Student: Which surface of the target does this nanobody cover? The target is a phage head-tail connector protein from Eggerthellaceae, possibly just one domain of it.

Target sequence: MELLDECRIAVRVASRSLDPELEMLIADAKRDMERVGVRPELLGDDAMDAMAKSAVVCFVKSHFGLDASPDERAFFEQSYRSHVAALLNSDANSASGGGAA

Starting nanobody: QVQLVETGGGLVQAGGSLRLSCAASGRTISGYNIAWFRQAPGTEREFVALISRFGSTLYADSVKGRFVISRDNDKNMAYLQMNSLKSEDTAIYYCGALPKIYGIIQGGDERVDYWGQGTQVTVSS

This is the structural model for those sequences.
């Protein structure tokens, strides 16, 4: 399932008319992850890391829609942060530049 | 408390170009998403373009390919380059600042925390 489709399902919209906003949020999530140290290779369309995908979905759920409660948004923001932290500590994030430890 | 002032509006012939500026003061815009809206007489204010605090852009279909939004956080400025202008683009253009993107297409201008006073753009044929 493509990431955009996953995000659309996650925020419970059927219409493609909101795809441009979802695509913008996906791009912003990737830029935020790169800023804190996630390798760009994990965020590419061709071979996106599964944990990175989950992080993007959490980011989108925390930032999208008029109907989400403050508690629901806070939960997904926390989940996003937790996914990014796990990703930063993962073997996948250290594979090419990683410590030859 | 962000104060926003639009400049660069005016009268232009169809097919021409204008560049609108949105000058911010009081606080840096680096933490804000910046959007342009427009309102023609007898219509609701409509979304034109947004640039996120991370640099991602979103355009209304009616302006896609003709308008380019940009920002310069060091100068506390945002810009809207308008090319290939049409009579349908005649409106008052407003810039707005939003701390987060909360379904701007769904909620329209209700998500904007701070508005400028607007600048008139008139496209003559």
């Amino acid at each position: 399932m493509e990431l955009l489709d996953e995000c659309r399902i996650a925020v419970r919209v059927a219409s493609r008319s909101l795809d441009p906003e979802l695509e913008m949020l996906i791009a912003d999530a990737k830029r935020d992850m790169e800023r804190v140290g996630v390798r760009p290779e994990l965020l590419g369309d061709d071979a996106m890391d599964a944990m990175a995908k989950s992080a993007v979905v959490c980011f989108v759920k925390s930032h999208f829609g008029l109907d989400a409660s403050p508690d629901e948004r806070a939960f997904f923001e926390q989940s996003y942060r937790s996914h990014v932290a796990a990703l930063l500590n993962s073997d996948a994030n250290s594979a090419s530049g990683g410590g030859a430890a | 408390q962000v104060q926003l002032v639009e400049t660069g509006g005016g009268l232009v012939q169809a097919g021409g170009s204008l560049r609108l500026s949105c000058a911010a003061s009081g606080r840096t815009i680096s933490g804000y998403n910046i959007a342009w809206f427009r309102q023609a007489p007898g219509t609701e204010r409509e979304f034109v373009a947004l640039i996120s605090r991370f640099g991602s852009t979103l355009y209304a279909d009616s302006v896609k390919g003709r308008f380019v939004i940009s920002r310069d956080n060091d100068k506390n400025m945002a810009y809207l380059q308008m090319n290939s202008l049409k009579s349908e683009d005649t409106a008052i253009y407003y810039c707005g600042a939003l701390p987060k993107i909360y379904g701007i297409i769904q909620g329209g201008d209700e998500r904007v925390d701070y508005w400028g006073q607007g600048t008139q753009v008139t496209v003559s044929s």

Tutor: It covers a helical face and a neighbouring loop. Numbering each chain sequentially, the binder's CDR2 lies against the target's Pro20, Met24, Asp28, Arg31 and Asp32. Its CDR3 reaches the target's Glu21, Met24, Leu25 and His63, plus Leu66 in the loop. All structures and binding effects here are computed predictions, not measurements.

Student: Each round is compared with the working design, the best so far. What does Gly107Ser in the binder's CDR3 do?

Tutor: It is level by the score, so the working design stands. Neither glycine nor serine makes lasting contact with the target here.

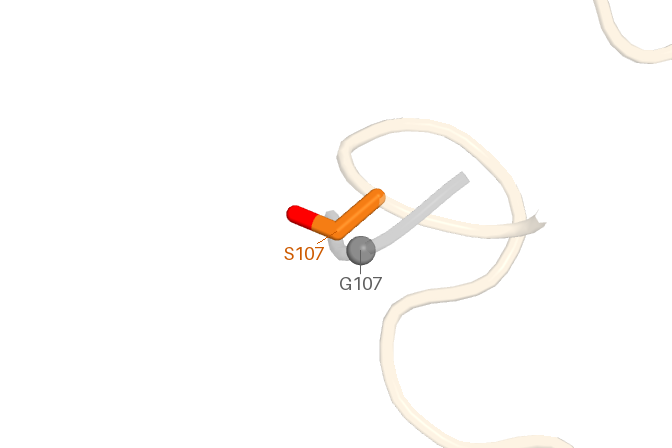
Gly107Ser, with no target residue near enough to draw; close-ups show old side chains gray, new ones orange and target residues blue. Dashes in these pictures mark polar contacts in a single prediction; the description keeps to bonds found in a majority of the models.

Student: What about Ser56Ala in CDR2, with Tyr102Arg and Gly107Ala in CDR3?

Tutor: That set is inferior by the score and is dropped. The binder's Ser56 rests on the target's Met24 and hydrogen-bonds to Asp28, while Tyr102 only grazes the target. Alanine lacks serine's hydroxyl, but the variant has no reliable pose, and no single edit can be blamed.

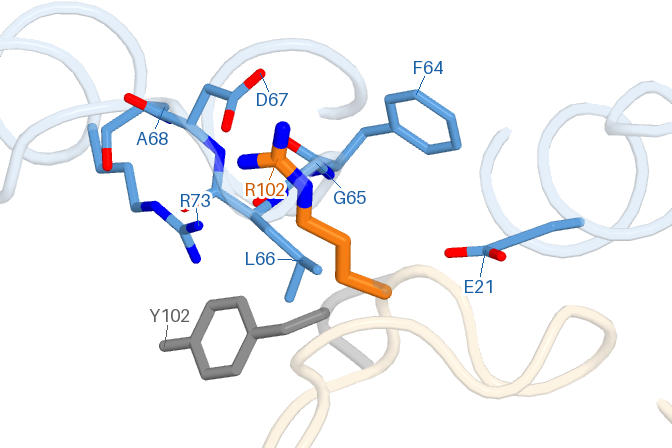
Tyr102Arg overlaid on the earlier pose, near target Glu21, Phe64, Gly65 and Leu66.

Student: And Leu50Arg in CDR2, with Gly103Ala and Arg111Tyr in CDR3?

Tutor: By the score this is inferior, and it is discarded. All three original residues touch the target: Leu50 at Met24, the Gly103 backbone at Glu21, and Arg111 at Leu66. The variant's placement is too uncertain to show which change matters.

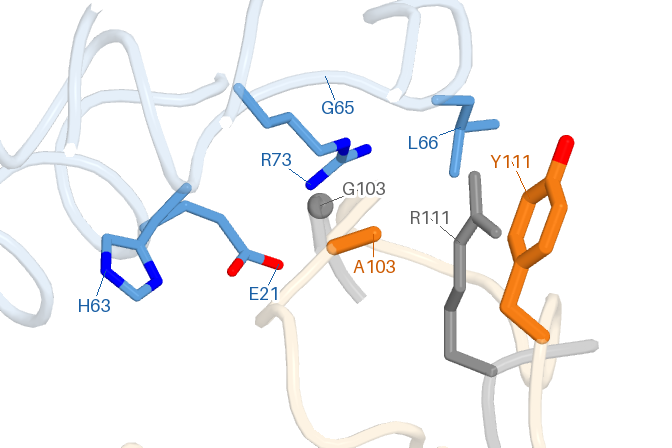
Gly103Ala and Arg111Tyr with target Glu21, His63, Gly65, Leu66 and Arg73.

Student: How does Thr57Val in CDR2 fare?

Tutor: The score is essentially unchanged, so threonine stays. Both similarly shaped side chains merely brush the target's Met24, suggesting the hydroxyl contributes little.

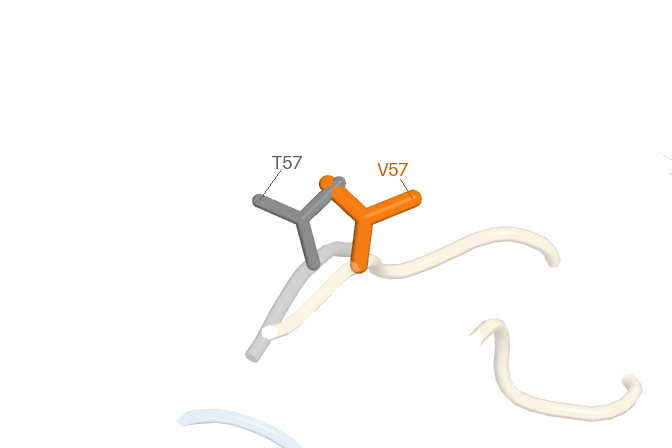
Thr57Val, with no target residue close enough to show.

Student: What happens with Leu50Val?

Tutor: It ties by the score and is not kept. Valine still packs against the target's Met24, so a smaller hydrophobic group seems adequate. Elsewhere, the binder's Ile105 gains packing on target Glu21, while its Arg111 leaves target Leu66.

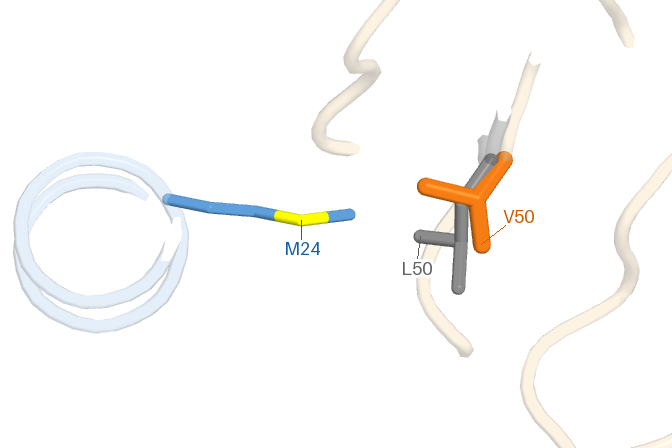
Leu50Val beside target Met24.

Student: And Ile101Arg in CDR3?

Tutor: The two are comparable by the score, and isoleucine remains. Its packing against the target's Glu21, Met24 and Leu25 gives way to a positive charge near the target's Arg73. That sounds unfavorable, so the contacts do not explain the tie.

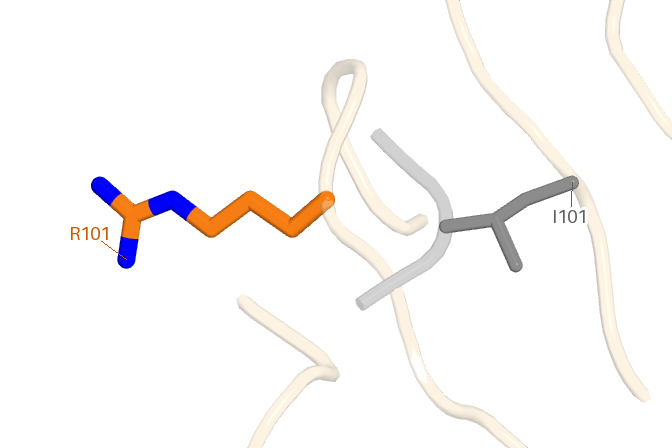
Ile101Arg, with the old binder overlaid on the new pose and no target residue within drawing range.

Student: What does Ser56Thr do?

Tutor: It makes no real difference by the score and is set aside. Threonine retains a hydroxyl, keeps the contacts with target Met24 and Asp28, and adds a hydrogen bond to Arg31. Meanwhile the binder's Leu58 loses target Pro20, which may offset that.

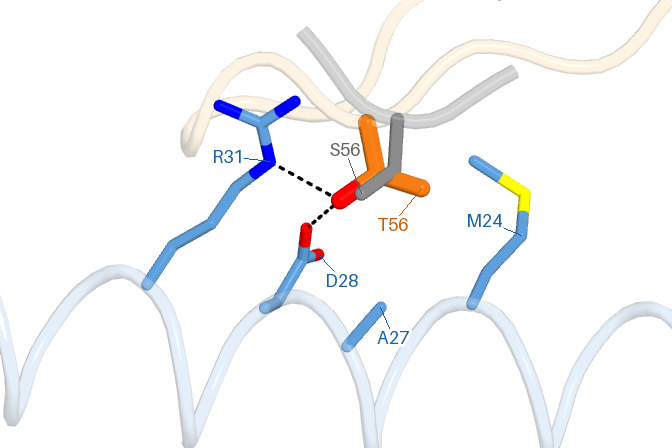
Ser56Thr with target Met24, Ala27, Asp28 and Arg31.

Student: How about Leu50Glu?

Tutor: Glutamate is inferior by the score, so leucine stays. Leucine lies against the target's Met24, whereas the variant has no dependable pose. Since valine is tolerated, the likely trouble is a charge pressed against a hydrophobic side chain.

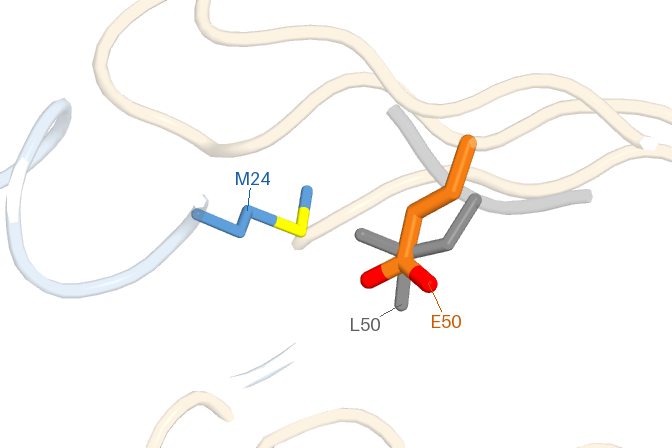
Leu50Glu next to target Met24.

Student: What comes of Ile101Asp?

Tutor: A draw by the score, leaving the working design intact. Aspartate trades isoleucine's packing for a salt bridge with the target's Arg73. Arginine also ties here, so this position appears tolerant, with no clear charge preference.

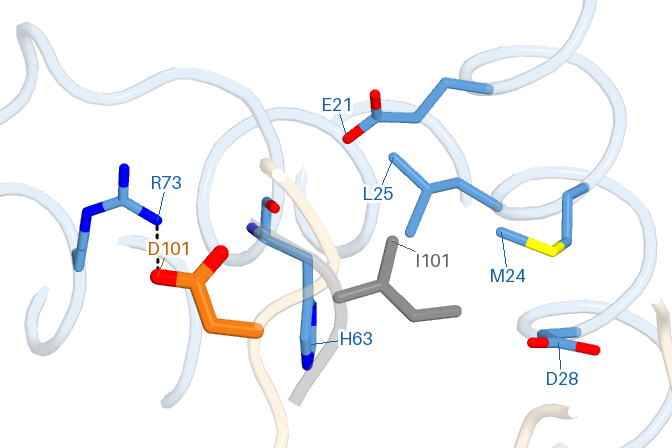
Ile101Asp among target Glu21, Met24, Leu25 and Arg73.

Student: Suppose Phe54Thr in CDR2 comes with Lys100Tyr and Tyr102Asn in CDR3?

Tutor: The combination is inferior by the score and goes no further. Thr54 hydrogen-bonds to the target's Asp28 but lacks phenylalanine's packing on Asp32. Tyr100 keeps target His63 and adds Arg73, while Asn102 reaches target Glu21, Phe64 and Gly65. Losing the ring at binder position 54 may outweigh these gains, though that edit is not isolated.

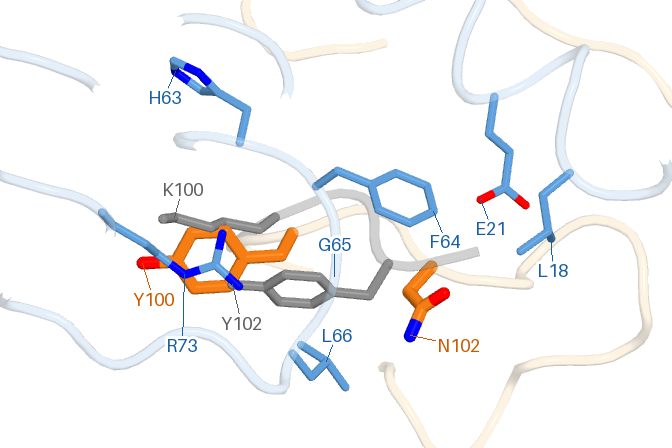
Tyr102Asn and Lys100Tyr, old binder overlaid on the new pose, near target Glu21, His63, Phe64, Gly65 and Arg73.

Student: And Ile104Arg in CDR3?

Tutor: It is on a par by the score and is not adopted. The backbone hydrogen bond to the target's Glu21 survives, as it needs no particular side chain. Arginine adds packing on target Leu66, but the binder's Phe54 loses its backbone bond to target Arg31.

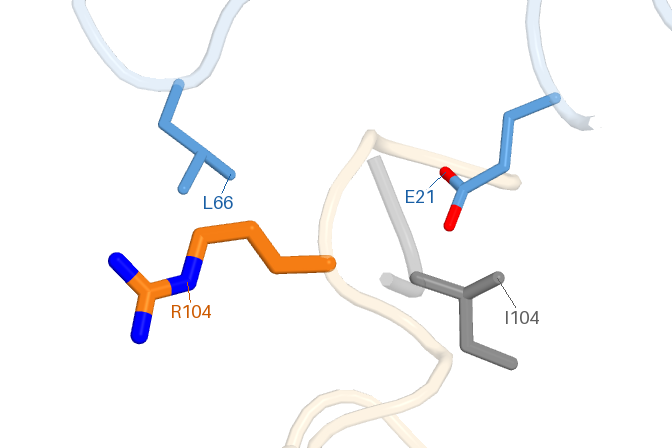
Ile104Arg with target Glu21 and Leu66.

Student: What about Ser56Asn?

Tutor: The score hardly moves, so serine is retained. Asparagine also hydrogen-bonds to the target's Asp28, while packing on Ala27 instead of Met24. Several small polar side chains appear to serve here.

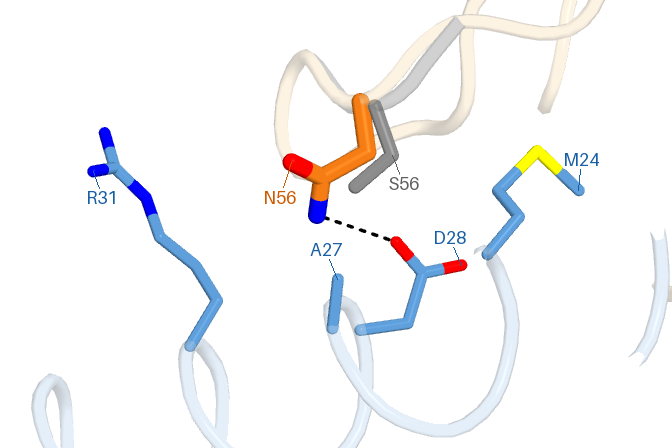
Ser56Asn near target Met24, Ala27, Asp28 and Arg31.

Student: What does Tyr102Arg do alone?

Tutor: It is superior by the score and enters the working design. Where tyrosine only skims the target, arginine packs along its loop at Phe64, Gly65 and Leu66. The binder's Ser52 also gains contact with target Met24. The long, flexible side chain probably fits the loop better, and its earlier setback apparently depends on the accompanying edits.

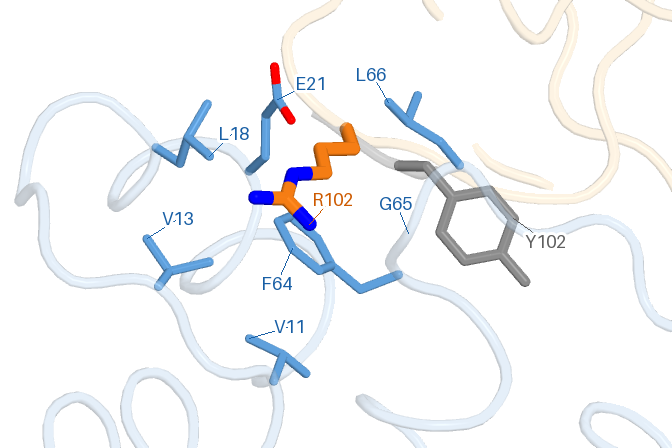
Tyr102Arg, old binder overlaid on the new pose, with target Glu21, Phe64, Gly65 and Leu66.

Student: How does Arg53Glu in CDR2 compare?

Tutor: By the score it is superior, and it is carried forward. Arginine packs against the target's His63, which glutamate scarcely reaches. The binder's Ile104 gains packing on target Glu21, and its Lys100 leaves target Arg73. Removing positive charge near that target arginine might help, but the contacts alone do not settle it.

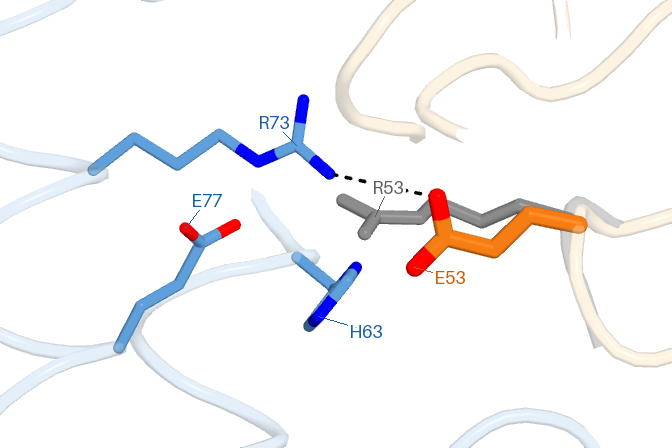
Arg53Glu with target His63, Arg73 and Glu77.

Student: And Phe54Leu, Ser56Gly and Ile101Leu together?

Tutor: They are inferior by the score, so none is kept. Leu54 holds the target's Asp28 and Phe59 but loses Asp32 and the backbone bond to Arg31. Gly56 offers only a backbone bond to target Asp28, dropping Met24 and Arg31. Leu101 exchanges target Glu21 for Phe64, and the binder's Lys100 comes near the like-charged target Arg73. A thinner CDR2 contact is one plausible cause among several.

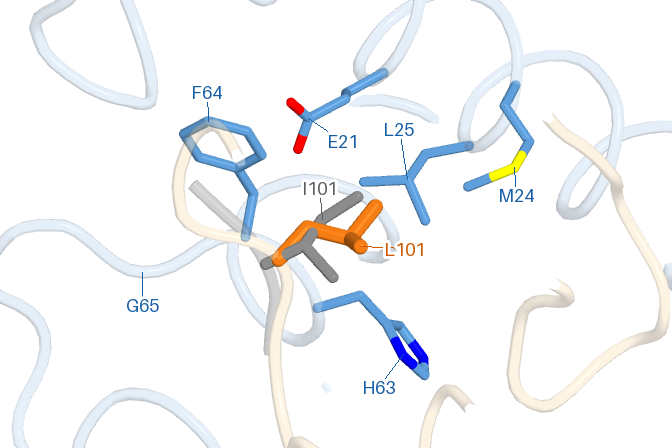
Ile101Leu amid target Glu21, Leu25, His63, Phe64 and Gly65.

Student: What happens with Ser52Asp in CDR2?

Tutor: It is far inferior by the score and is rejected. Serine packs on the target's Met24 and hydrogen-bonds to Asp28. Aspartate would set one negative charge against another, which probably explains why the binder takes a different pose, with Asp52 at the target's Phe75 and Ser79.

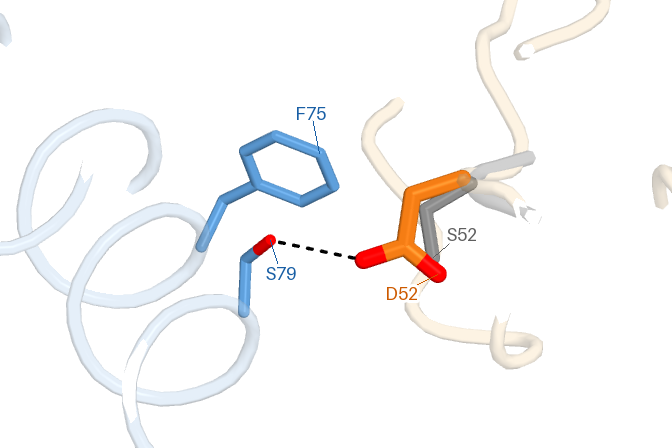
Ser52Asp, old binder overlaid on the new pose, with target Phe75 and Ser79.

Student: What about Ser52Gly and Phe54Trp, with Pro99Leu in CDR3?

Tutor: This trio is superior by the score and joins the working design. Gly52 gives up serine's hydrogen bond, but the backbones of binder residues 53, 54 and 55 now bond to the target's Asp28, perhaps because glycine makes room. The larger Trp54 ring extends the packing to target Arg35. Leu99 packs on target Arg73 and bonds to it through the backbone, where proline has only a glancing contact. The credit cannot be divided among the three.

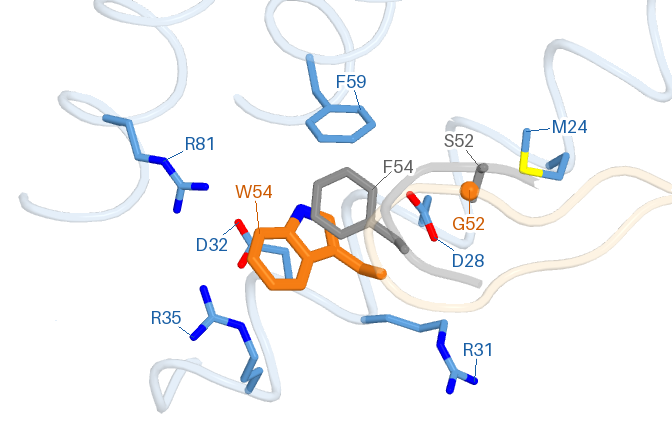
Phe54Trp and Ser52Gly with target Met24, Asp28, Arg31, Asp32, Arg35 and Phe59.

Student: And Lys100Leu?

Tutor: It comes out even by the score, so lysine stays. Leucine keeps the target's His63 but swaps Phe64 and Gly65 for Ala68 and Arg73, while the binder's Leu99 loses its backbone bond to target Arg73. The charge seems dispensable.

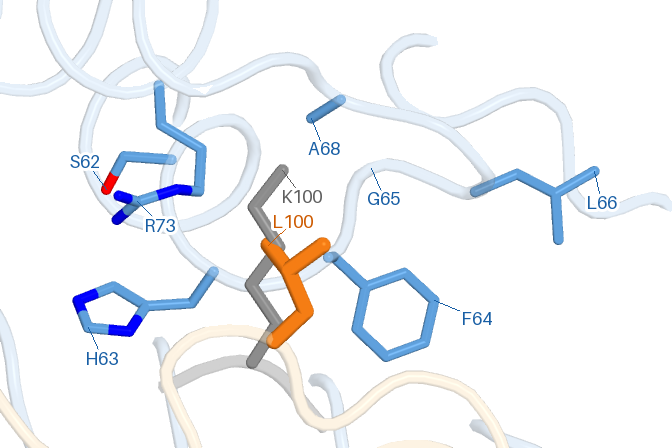
Lys100Leu near target His63, Phe64, Gly65, Ala68 and Arg73.

Student: Which design is best overall?

Tutor: The one carrying Ser52Gly, Arg53Glu, Phe54Trp, Pro99Leu and Tyr102Arg. It is far superior to the start by the score, and its interface is predicted with confidence.

Final nanobody: QVQLVETGGGLVQAGGSLRLSCAASGRTISGYNIAWFRQAPGTEREFVALIGEWGSTLYADSVKGRFVISRDNDKNMAYLQMNSLKSEDTAIYYCGALLKIRGIIQGGDERVDYWGQGTQVTVSS

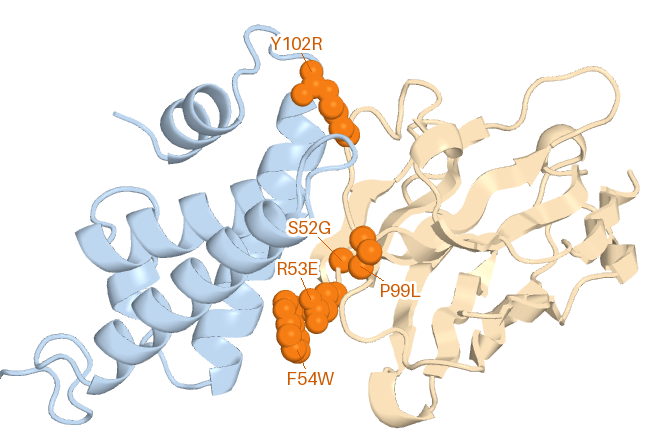
The final complex, target pale blue and binder pale orange, with side chains that differ from the start as orange spheres.

Student: So what does this target want from a binder?

Tutor: The predictions favor backbone hydrogen bonds to two acidic target residues: Asp28 from binder positions 53 to 56, and Glu21 from 103 to 105. The backbone of binder residue 101 also pairs with target His63 and Gly65, though its side chain seems adaptable.

Among binder side chains, they favor a hydrophobic one at 50 against target Met24, a small polar one at 56, arginine at 102 along the target's loop, and glutamate over arginine at 53. Glycine at 52, tryptophan at 54 and leucine at 99 are favored as a set, the latter two covering target Asp32, Arg35, Phe59 and Arg73.

They argue against acidic residues at binder position 50 and especially 52, near target Asp28. Shrinking the ring at 54 or stripping the polar group from 56 also looks risky, though those edits appear only in combinations.